Biochemist: The target is a bacterial iron-sulfur cluster assembly accessory protein, with this sequence: MQQATLEFTVTPSAAKEIKRIADENGITDIILRVRVVPGGCSGFQYAMGFDDEISETDKVVEAENGVKVVIDEFSAPYIRGAVLDYVTDFMGGGFTIKNPNAVSSCGCGNSFSCG

The starting design is a 79-residue minibinder: DDEIYRYFYLFLLLLGPELRRKMEEVMEKFMEENGIEEFTEEVAEKFAEYLEKNYPDDENLRNQFNFFLEQYRRIRRRR

This is the structural model for those sequences.
Amino acid sequence: MQQATLEFTVTPSAAKEIKRIADENGITDIILRVRVVPGGCSGFQYAMGFDDEISETDKVVEAENGVKVVIDEFSAPYIRGAVLDYVTDFMGGGFTIKNPNAVSSCGCGNSFSCG
Amino acid sequence: DDEIYRYFYLFLLLLGPELRRKMEEVMEKFMEENGIEEFTEEVAEKFAEYLEKNYPDDENLRNQFNFFLEQYRRIRRRR
């Protein structure tokens, strides 16, 4: 799961769930775009969406199950070191992105988790 | 075409559960208040404006939807 140019981790749990969603919806080339947008406790939040193209300037992180995460060059510094996870609890499952560099602002490091 | 609904569904699955539930609730309210029966690209653009006007303090909600719409526009242009 390591990439030479960008430290971003996709857990096996997250990759499995992304693959499941993709399979159910007929997506065979699994490209997940991750960006930062305004919001969250630290002034930004992570946003994710399936995409069908990788640009020359994108950073690419290869994960399990054929999942490729693509991150534009402007978002990459804010995403470095983050971990994309899928967690399940009594109330159901959900994706989280935790970034240790942002944790000190609100204690969660991921606006998906902070709501 | 009606493919924007499919992409929005996929986007919702990638959101955390609390934000997904709120996005669904607010979208349903918007469509009911405006007598809208079908989620189209024009409707999505009006919804983005609705969020700016009615949810100025919910940056998370607004900017997640803005991301979705921008992503959809990029994909559509390729098709």
């Amino acid at each position: 799961m390591q990439q030479a140019t960008l430290e971003f981790t996709v857990t096996p749990s997250a990759a499995k769930e992304i693959k499941r969603i993709a399979d159910e919806n007929g997506i065979t080339d699994i490209i997940l775009r991750v960006r930062v947008v305004p919001g969250g406790c630290s002034g930004f939040q992570y946003a994710m969406g399936f995409d069908d193209e990788i640009s020359e300037t994108d950073k690419v992180v290869e994960a399990e199950n054929g999942v490729k995460v693509v991150i534009d060059e402007f978002s990459a510094p804010y995403i470095r070191g983050a971990v994309l996870d899928y967690v399940t609890d009594f109330m159901g499952g959900g994706f989280t992105i935790k970034n240790p560099n942002a944790v000190s602002s609100c204690g969660c490091g991921n606006s998906f988790s902070c709501g | 075409d009606d493919e924007i609904y499919r992409y929005f569904y996929l986007f919702l699955l990638l959101l955390g559960p609390e934000l997904r539930r709120k996005m669904e609730e607010v979208m349903e309210k918007f469509m009911e208040e405006n007598g809208i029966e079908e989620f189209t690209e024009e409707v999505a653009e009006k919804f983005a404006e609705y969020l700016e006007k009615n949810y100025p303090d919910d940056e998370n909600l607004r900017n997640q939807f803005n991301f979705f719409l921008e992503q959809y526009r990029r994909i559509r242009r390729r098709r």

Where does it sit?

Structural biologist: Its first and fourth helices lie against the target's strands. The target offers a hydrophobic patch around M48, F50 and F95, a stretch from P38 to Q45, and a charged region including R35, D51, D52 and E53. Every structure and outcome here is computed, and none is a laboratory measurement.

Biochemist: What happens with L14→T and R20→N?

Structural biologist: Binder L14 nestles among target L32, M48, G49, F50 and F95, while binder R20 grazes target G93. The pair is predicted to be strongly deleterious. T14 holds on to target M48 alone, hydrogen-bonding to its backbone, and N20 has no lasting partner. A small polar residue probably underfills the patch.

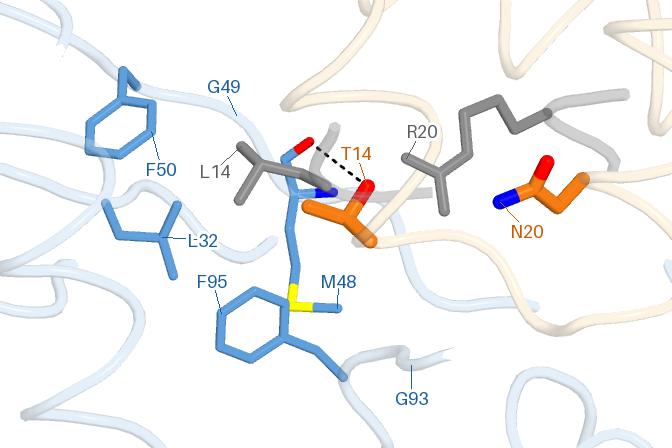
Binder L14→T and R20→N, with old side chains gray, new ones orange, and target residues including M48, F50, G93 and F95 blue. Dashes in these pictures mark polar contacts in a single prediction; the text counts only contacts that most of the models share.

Biochemist: And L14→T with L13→M?

Structural biologist: Binder L13 rests on target I21, beside the patch that L14 fills. The modelled interaction gets much weaker. M13 only skims target I21 and F95, and T14 makes just its bond to the target M48 backbone. Suspicion falls on the shared threonine.

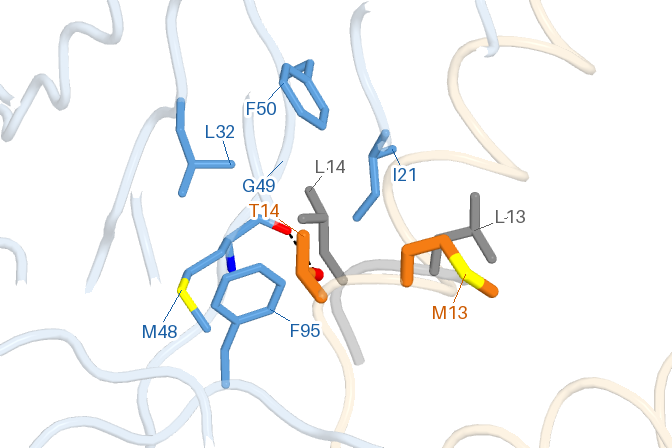
Binder L13→M and L14→T beside target I21, M48, F50 and F95.

Biochemist: What about L14→T with Q71→E?

Structural biologist: Away from the leucine's patch, binder Q71 hydrogen-bonds to target D51 and the F50 backbone. This variant is also heavily disfavored. T14 again reaches only target M48. E71 pairs with target R35, which loses binder E70, and sits near the like-charged target D51. Losing L14 is the likely common cause, though it never changes alone.

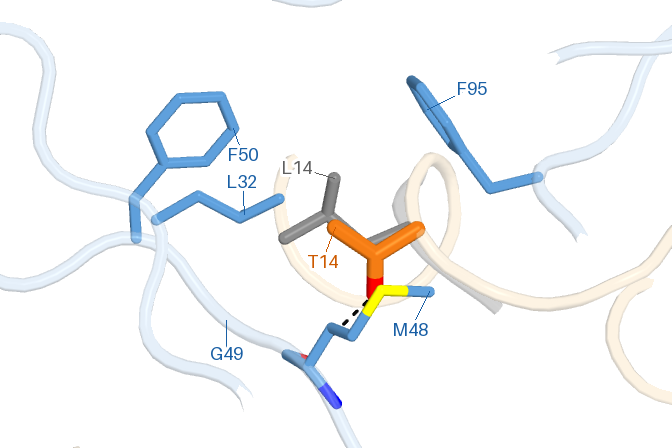
Binder L14→T among target L32, M48, G49, F50 and F95.

Biochemist: How do P17→A and N60→R fare?

Structural biologist: Binder P17 brushes target G93 and G94, and binder N60 hydrogen-bonds to target G40 and Q45. The change is predicted to be beneficial, so this becomes the incumbent, the design that subsequent variants build on. R60 lies against target G40 and Q45. A17 remains peripheral, but binder L15 and R20 gain hydrogen bonds to the backbones of target F95 and G93, respectively. Removing proline may let that segment settle.

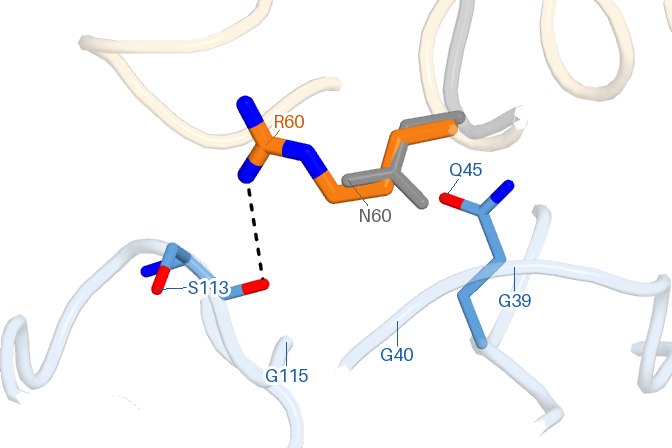
Binder N60→R near target G39, G40 and Q45.

Biochemist: What do N63→A and Q64→N do?

Structural biologist: Binder N63 bonds to the target P38 backbone. Binder Q64 bonds to target Q45 and the Y46 backbone, and leans on A47. The calculation disfavors the pair. A63 meets target V37, N64 makes only glancing contacts, and binder R60 loosens its hold. Asparagine may be too short to replace glutamine here.

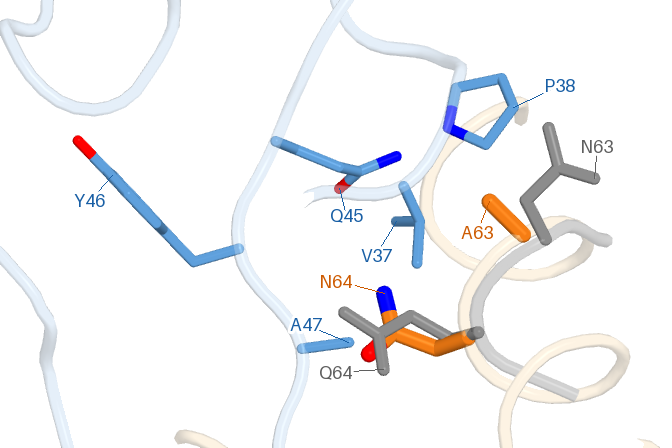
Binder N63→A and Q64→N with target V37, P38, Q45, Y46 and A47.

Biochemist: And L19→S with R20→T?

Structural biologist: Binder L19 grazes target Q45, and binder R20 bonds to the target G93 backbone. By the model, this variant is far less likely to bind. It cannot be placed reliably on the target, so contacts offer no explanation.

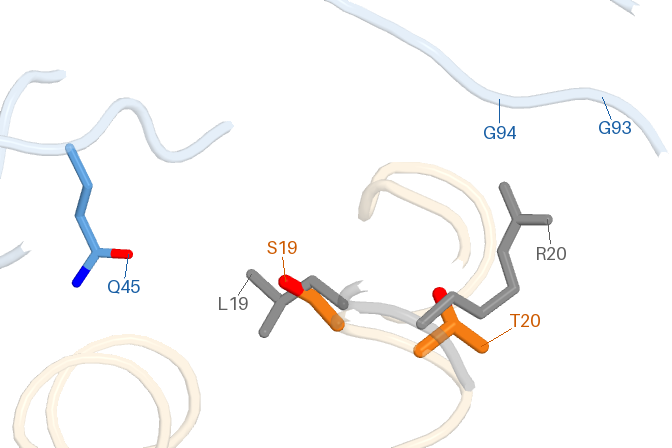
Binder L19→S and R20→T with target Q45, G93 and G94.

Biochemist: What of N63→R with R74→W?

Structural biologist: Binder N63 has its bond to target P38, while binder R74 sits near target R33 and R35, all positive. The substitutions are predicted to be very harmful. R63 only skims target G39 and Q45, W74 finds no consistent partner, and binder L15 and R60 lose their backbone hydrogen bonds. A bulky residue at 63 may crowd the target loop.

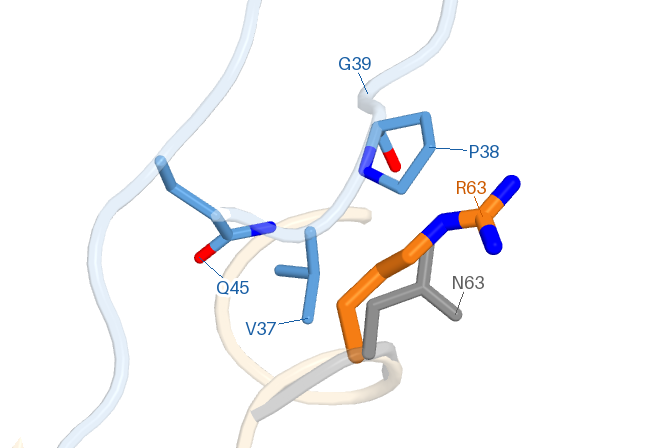
Binder N63→R beside target V37, P38, G39 and Q45.

Biochemist: Suppose the substitutions are E18→L and Q64→F.

Structural biologist: Binder E18 lightly contacts target S113, and binder Q64 hydrogen-bonds to target Q45 and Y46. The modelled interaction becomes far weaker, with no dependable placement of the binder. A phenyl ring cannot make glutamine's hydrogen bonds, which is one plausible cause.

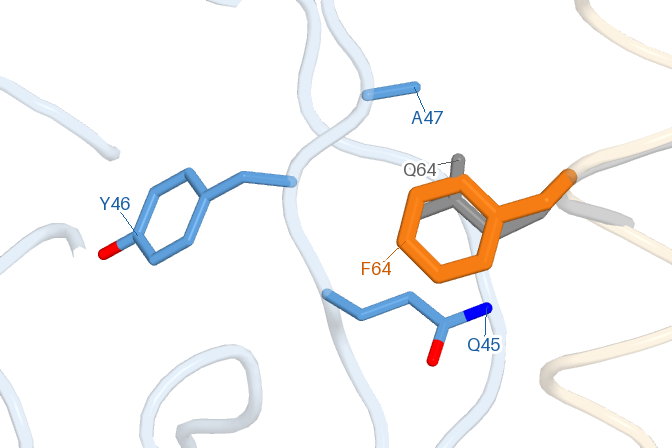
Binder Q64→F with target Q45, Y46 and A47.

Biochemist: How about R60→N with Q64→N?

Structural biologist: Binder R60 lies along target G40 and Q45, and binder Q64 spans target Q45 to A47. This pair is predicted to be deleterious. Both asparagines bond to target Q45, but the link to the Y46 backbone disappears, again suggesting that reach matters at binder position 64.

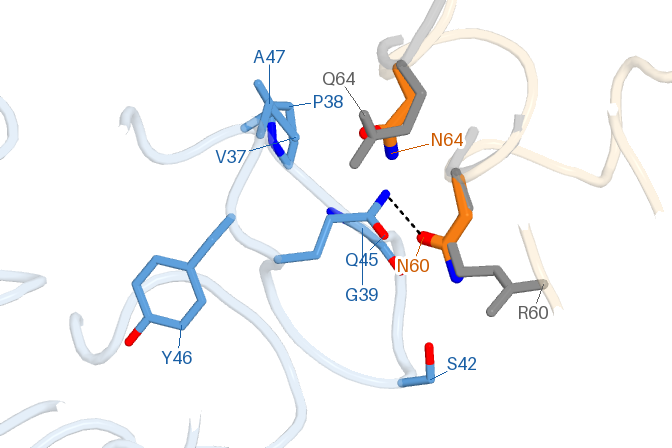
Binder R60→N and Q64→N near target G39, Q45, Y46 and A47.

Biochemist: And N63→G with Q71→M?

Structural biologist: Binder N63 hydrogen-bonds to target P38, and binder Q71 to target F50 and D51. The calculation favors this variant, making it the incumbent. G63 sits lightly by target V37, P38 and Q45, M71 rests against target R33 and D51, and the backbone of binder E59 gains a bond to target Q45. Glycine may allow a closer approach, or methionine may fit better; their effects are not separated.

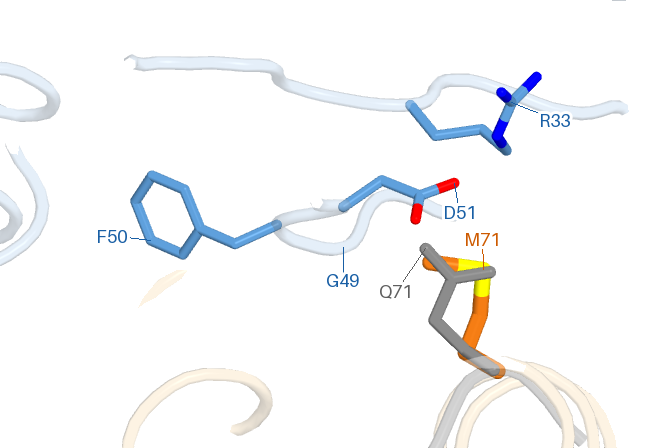
Binder Q71→M among target R33, G49, F50 and D51.

Biochemist: What follows from E32→R and R60→N?

Structural biologist: Binder E32 has no regular target contact, and binder R60 lies on target G40 and Q45. The pair is predicted to be neutral, and the incumbent stays. R32 is also unengaged, while N60 bonds to target G40 and Q45, although binder E59 loses its new bond. Arginine thus seems dispensable, hinting that P17→A mattered in the earlier gain.

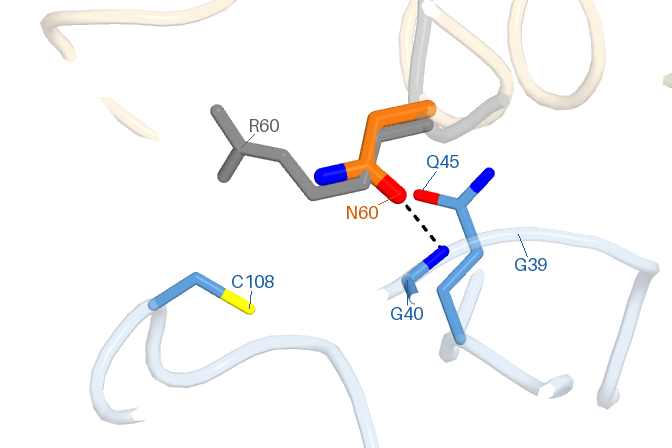
Binder R60→N with target G39, G40, Q45 and C108.

Biochemist: What about R20→V and R21→V?

Structural biologist: Binder R20 bonds to target G93, and binder R21 brushes target M91. The model makes binding less likely. Neither valine keeps a contact, and binder L15 and E59 lose their backbone bonds. Valine's side chain lacks both length and a hydrogen-bond donor, which probably matters at 20.

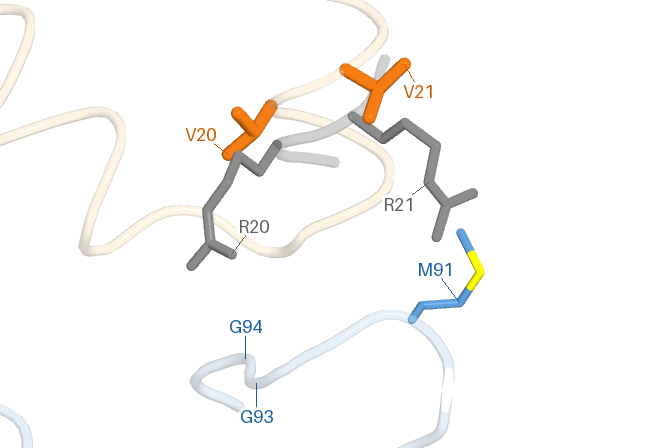
Binder R20→V and R21→V near target M91, G93 and G94.

Biochemist: How do R60→N and Q64→N behave in this incumbent?

Structural biologist: Binder R60 still contacts target G40 and Q45, and binder Q64 target Q45 to A47. They are predicted to be harmful here too. N60 bonds to target G40 and Q45, but N64 scarcely reaches target Y46 and A47. Since R60→N appears harmless alongside E32→R, the shortened residue 64 is the likelier cause.

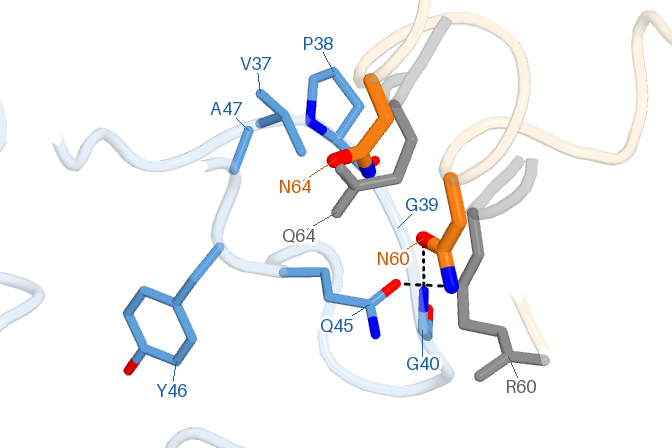
Binder R60→N and Q64→N beside target G40, Q45, Y46 and A47.

Biochemist: And F67→M with R78→Q?

Structural biologist: Binder F67 covers target R35, V37, A47 and M48, while binder R78 forms salt bridges with target D51, D52 and E53. The calculation strongly disfavors the change. M67 misses target R35, and Q78 holds only target E53. Binder R74 gains bridges to target D51 and E53, apparently too little to make up for losing the ring and the charge.

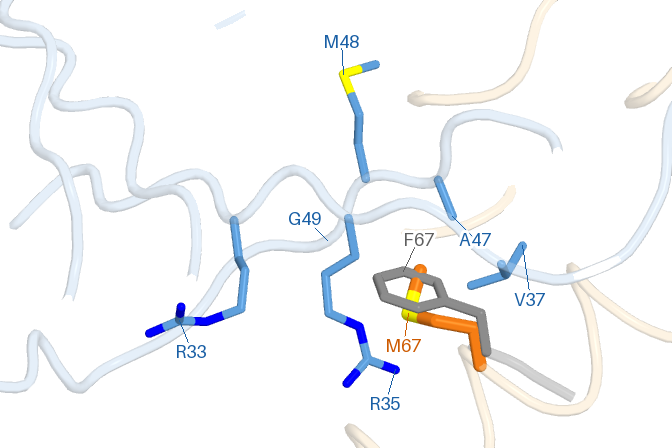
Binder F67→M with target R35, V37, A47 and M48.

Biochemist: What do L14→I and L15→F give?

Structural biologist: Binder L14 fills the hydrophobic patch, and binder L15 pairs backbone to backbone with target F95. The modelled interaction weakens sharply. I14 loses target L32 and G49, and F15 merely grazes target G94 and F95, without the backbone bond. Side-chain shape seems to matter as well as hydrophobicity, though either substitution could be responsible.

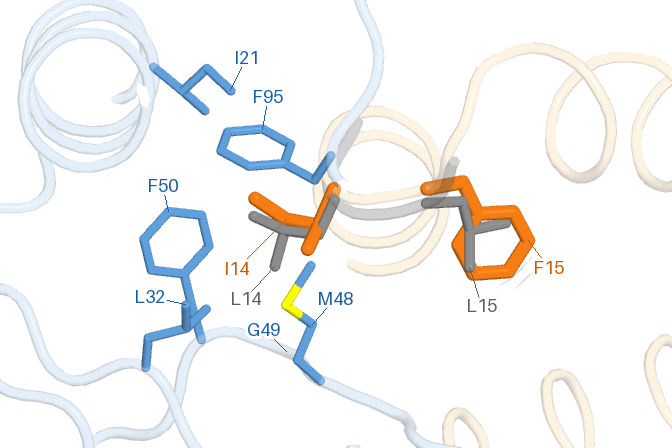
Binder L14→I and L15→F among target L32, M48, G49, F50 and F95.

Biochemist: And L14→F with R60→K?

Structural biologist: Binder L14 occupies that same patch, and binder R60 flanks target G40 and Q45. This is predicted to be deleterious. F14 keeps the leucine's partners except target G49, and K60 keeps the arginine's and adds target N110. However, binder L15 and R20 lose their hydrogen bonds, so the larger ring may displace the adjoining segment.

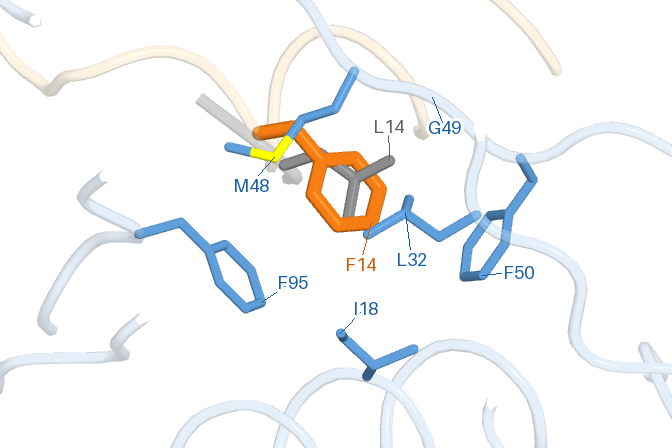
Binder L14→F beside target L32, M48, G49, F50 and F95.

Biochemist: How about F67→N with E70→W?

Structural biologist: Both binder residues meet target R35, F67 as part of the surface it covers and E70 through a salt bridge. By the model, the variant is less likely to bind. N67 hydrogen-bonds to target R35 but loses M48, and W70 lies against target R33 and R35. These contacts probably fail to replace the phenyl ring's fit or the charge pair.

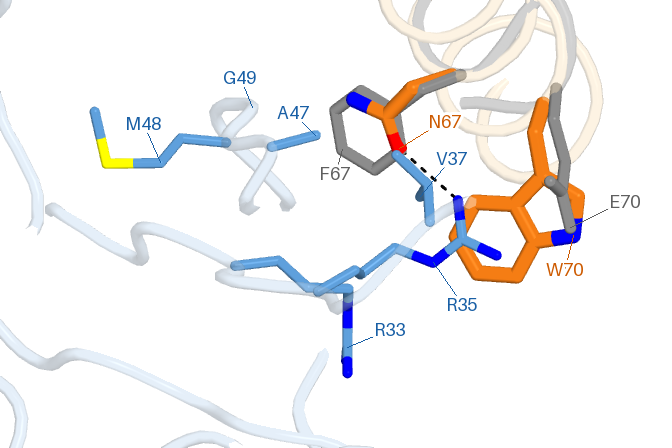
Binder F67→N and E70→W with target R33, R35, V37, A47 and M48.

Biochemist: What happens with L10→I and A17→P?

Structural biologist: Binder L10 touches target N25, I27 and F50, and binder A17 skims target G93 and G94. The calculation disfavors the pair. I10 loses target I27, and although P17 keeps the light contacts, binder L15 and E59 lose their backbone bonds. That fits proline constraining the nearby loop, but isoleucine may contribute.

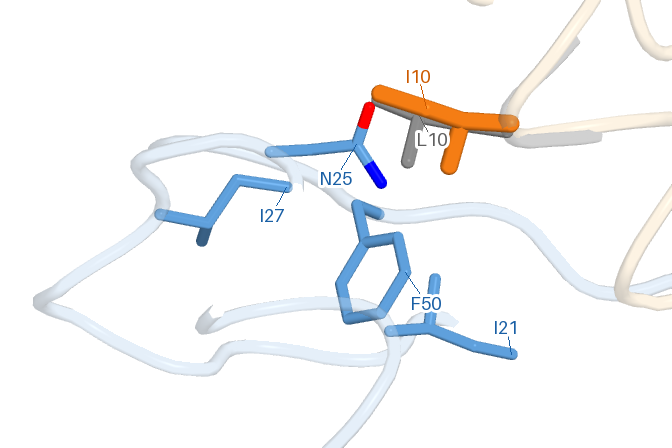
Binder L10→I near target I21, N25, I27 and F50.

Biochemist: And E59→D with E70→D?

Structural biologist: Binder E59 contacts target G39 and Q45, and binder E70 pairs with target R35. Shortening both is predicted to be harmless but brings no gain, so the incumbent stands. The aspartates keep the same contacts, suggesting that exact length matters little here.

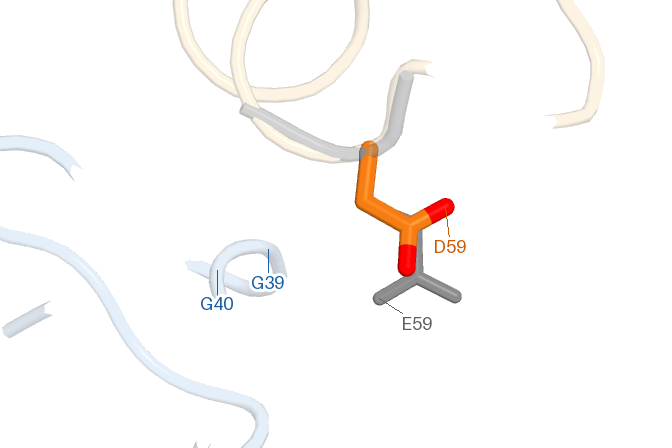
Binder E59→D beside target G39 and G40.

Biochemist: Which design comes out best overall?

Structural biologist: The incumbent carrying P17→A, N60→R, N63→G and Q71→M. It is favored over the start and has a confidently predicted interface: DDEIYRYFYLFLLLLGAELRRKMEEVMEKFMEENGIEEFTEEVAEKFAEYLEKNYPDDERLRGQFNFFLEMYRRIRRRR

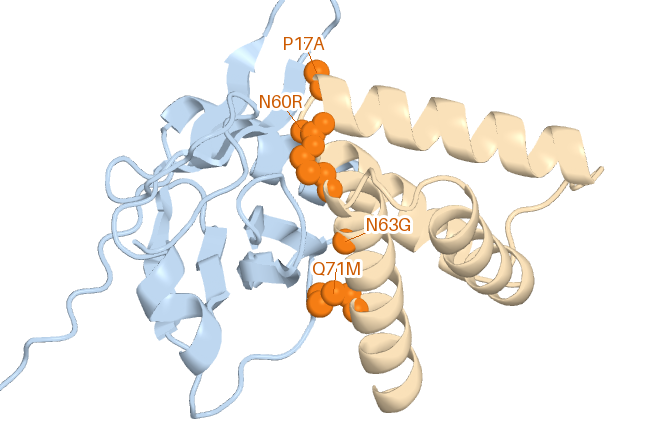
The final complex, with the target pale blue, the binder pale orange, and side chains that differ from the start as orange spheres.

Biochemist: So what does this target want from a binder?

Structural biologist: Substitutions come in pairs here, so individual preferences are inferred. The predictions favor leucine at binder position 14 in the patch around target M48, F50 and F95, flanked by binder L10 and L13. They favor glutamine at 64 to reach target Q45 and Y46, phenylalanine at 67, and arginine at 78 facing target D51 to E53. Binder A17, L15 and R20 together appear to support bonds to the target backbone at G93 and F95, and glycine at 63 is favored together with methionine at 71.

Binder position 60 accepts arginine or asparagine, and 59 and 70 accept either acid. The predictions argue against threonine, isoleucine or phenylalanine at 14, proline at 17, short side chains at 20, arginine at 63, a shorter or aromatic residue at 64, and giving up the ring at 67 along with the charge at 70 or 78.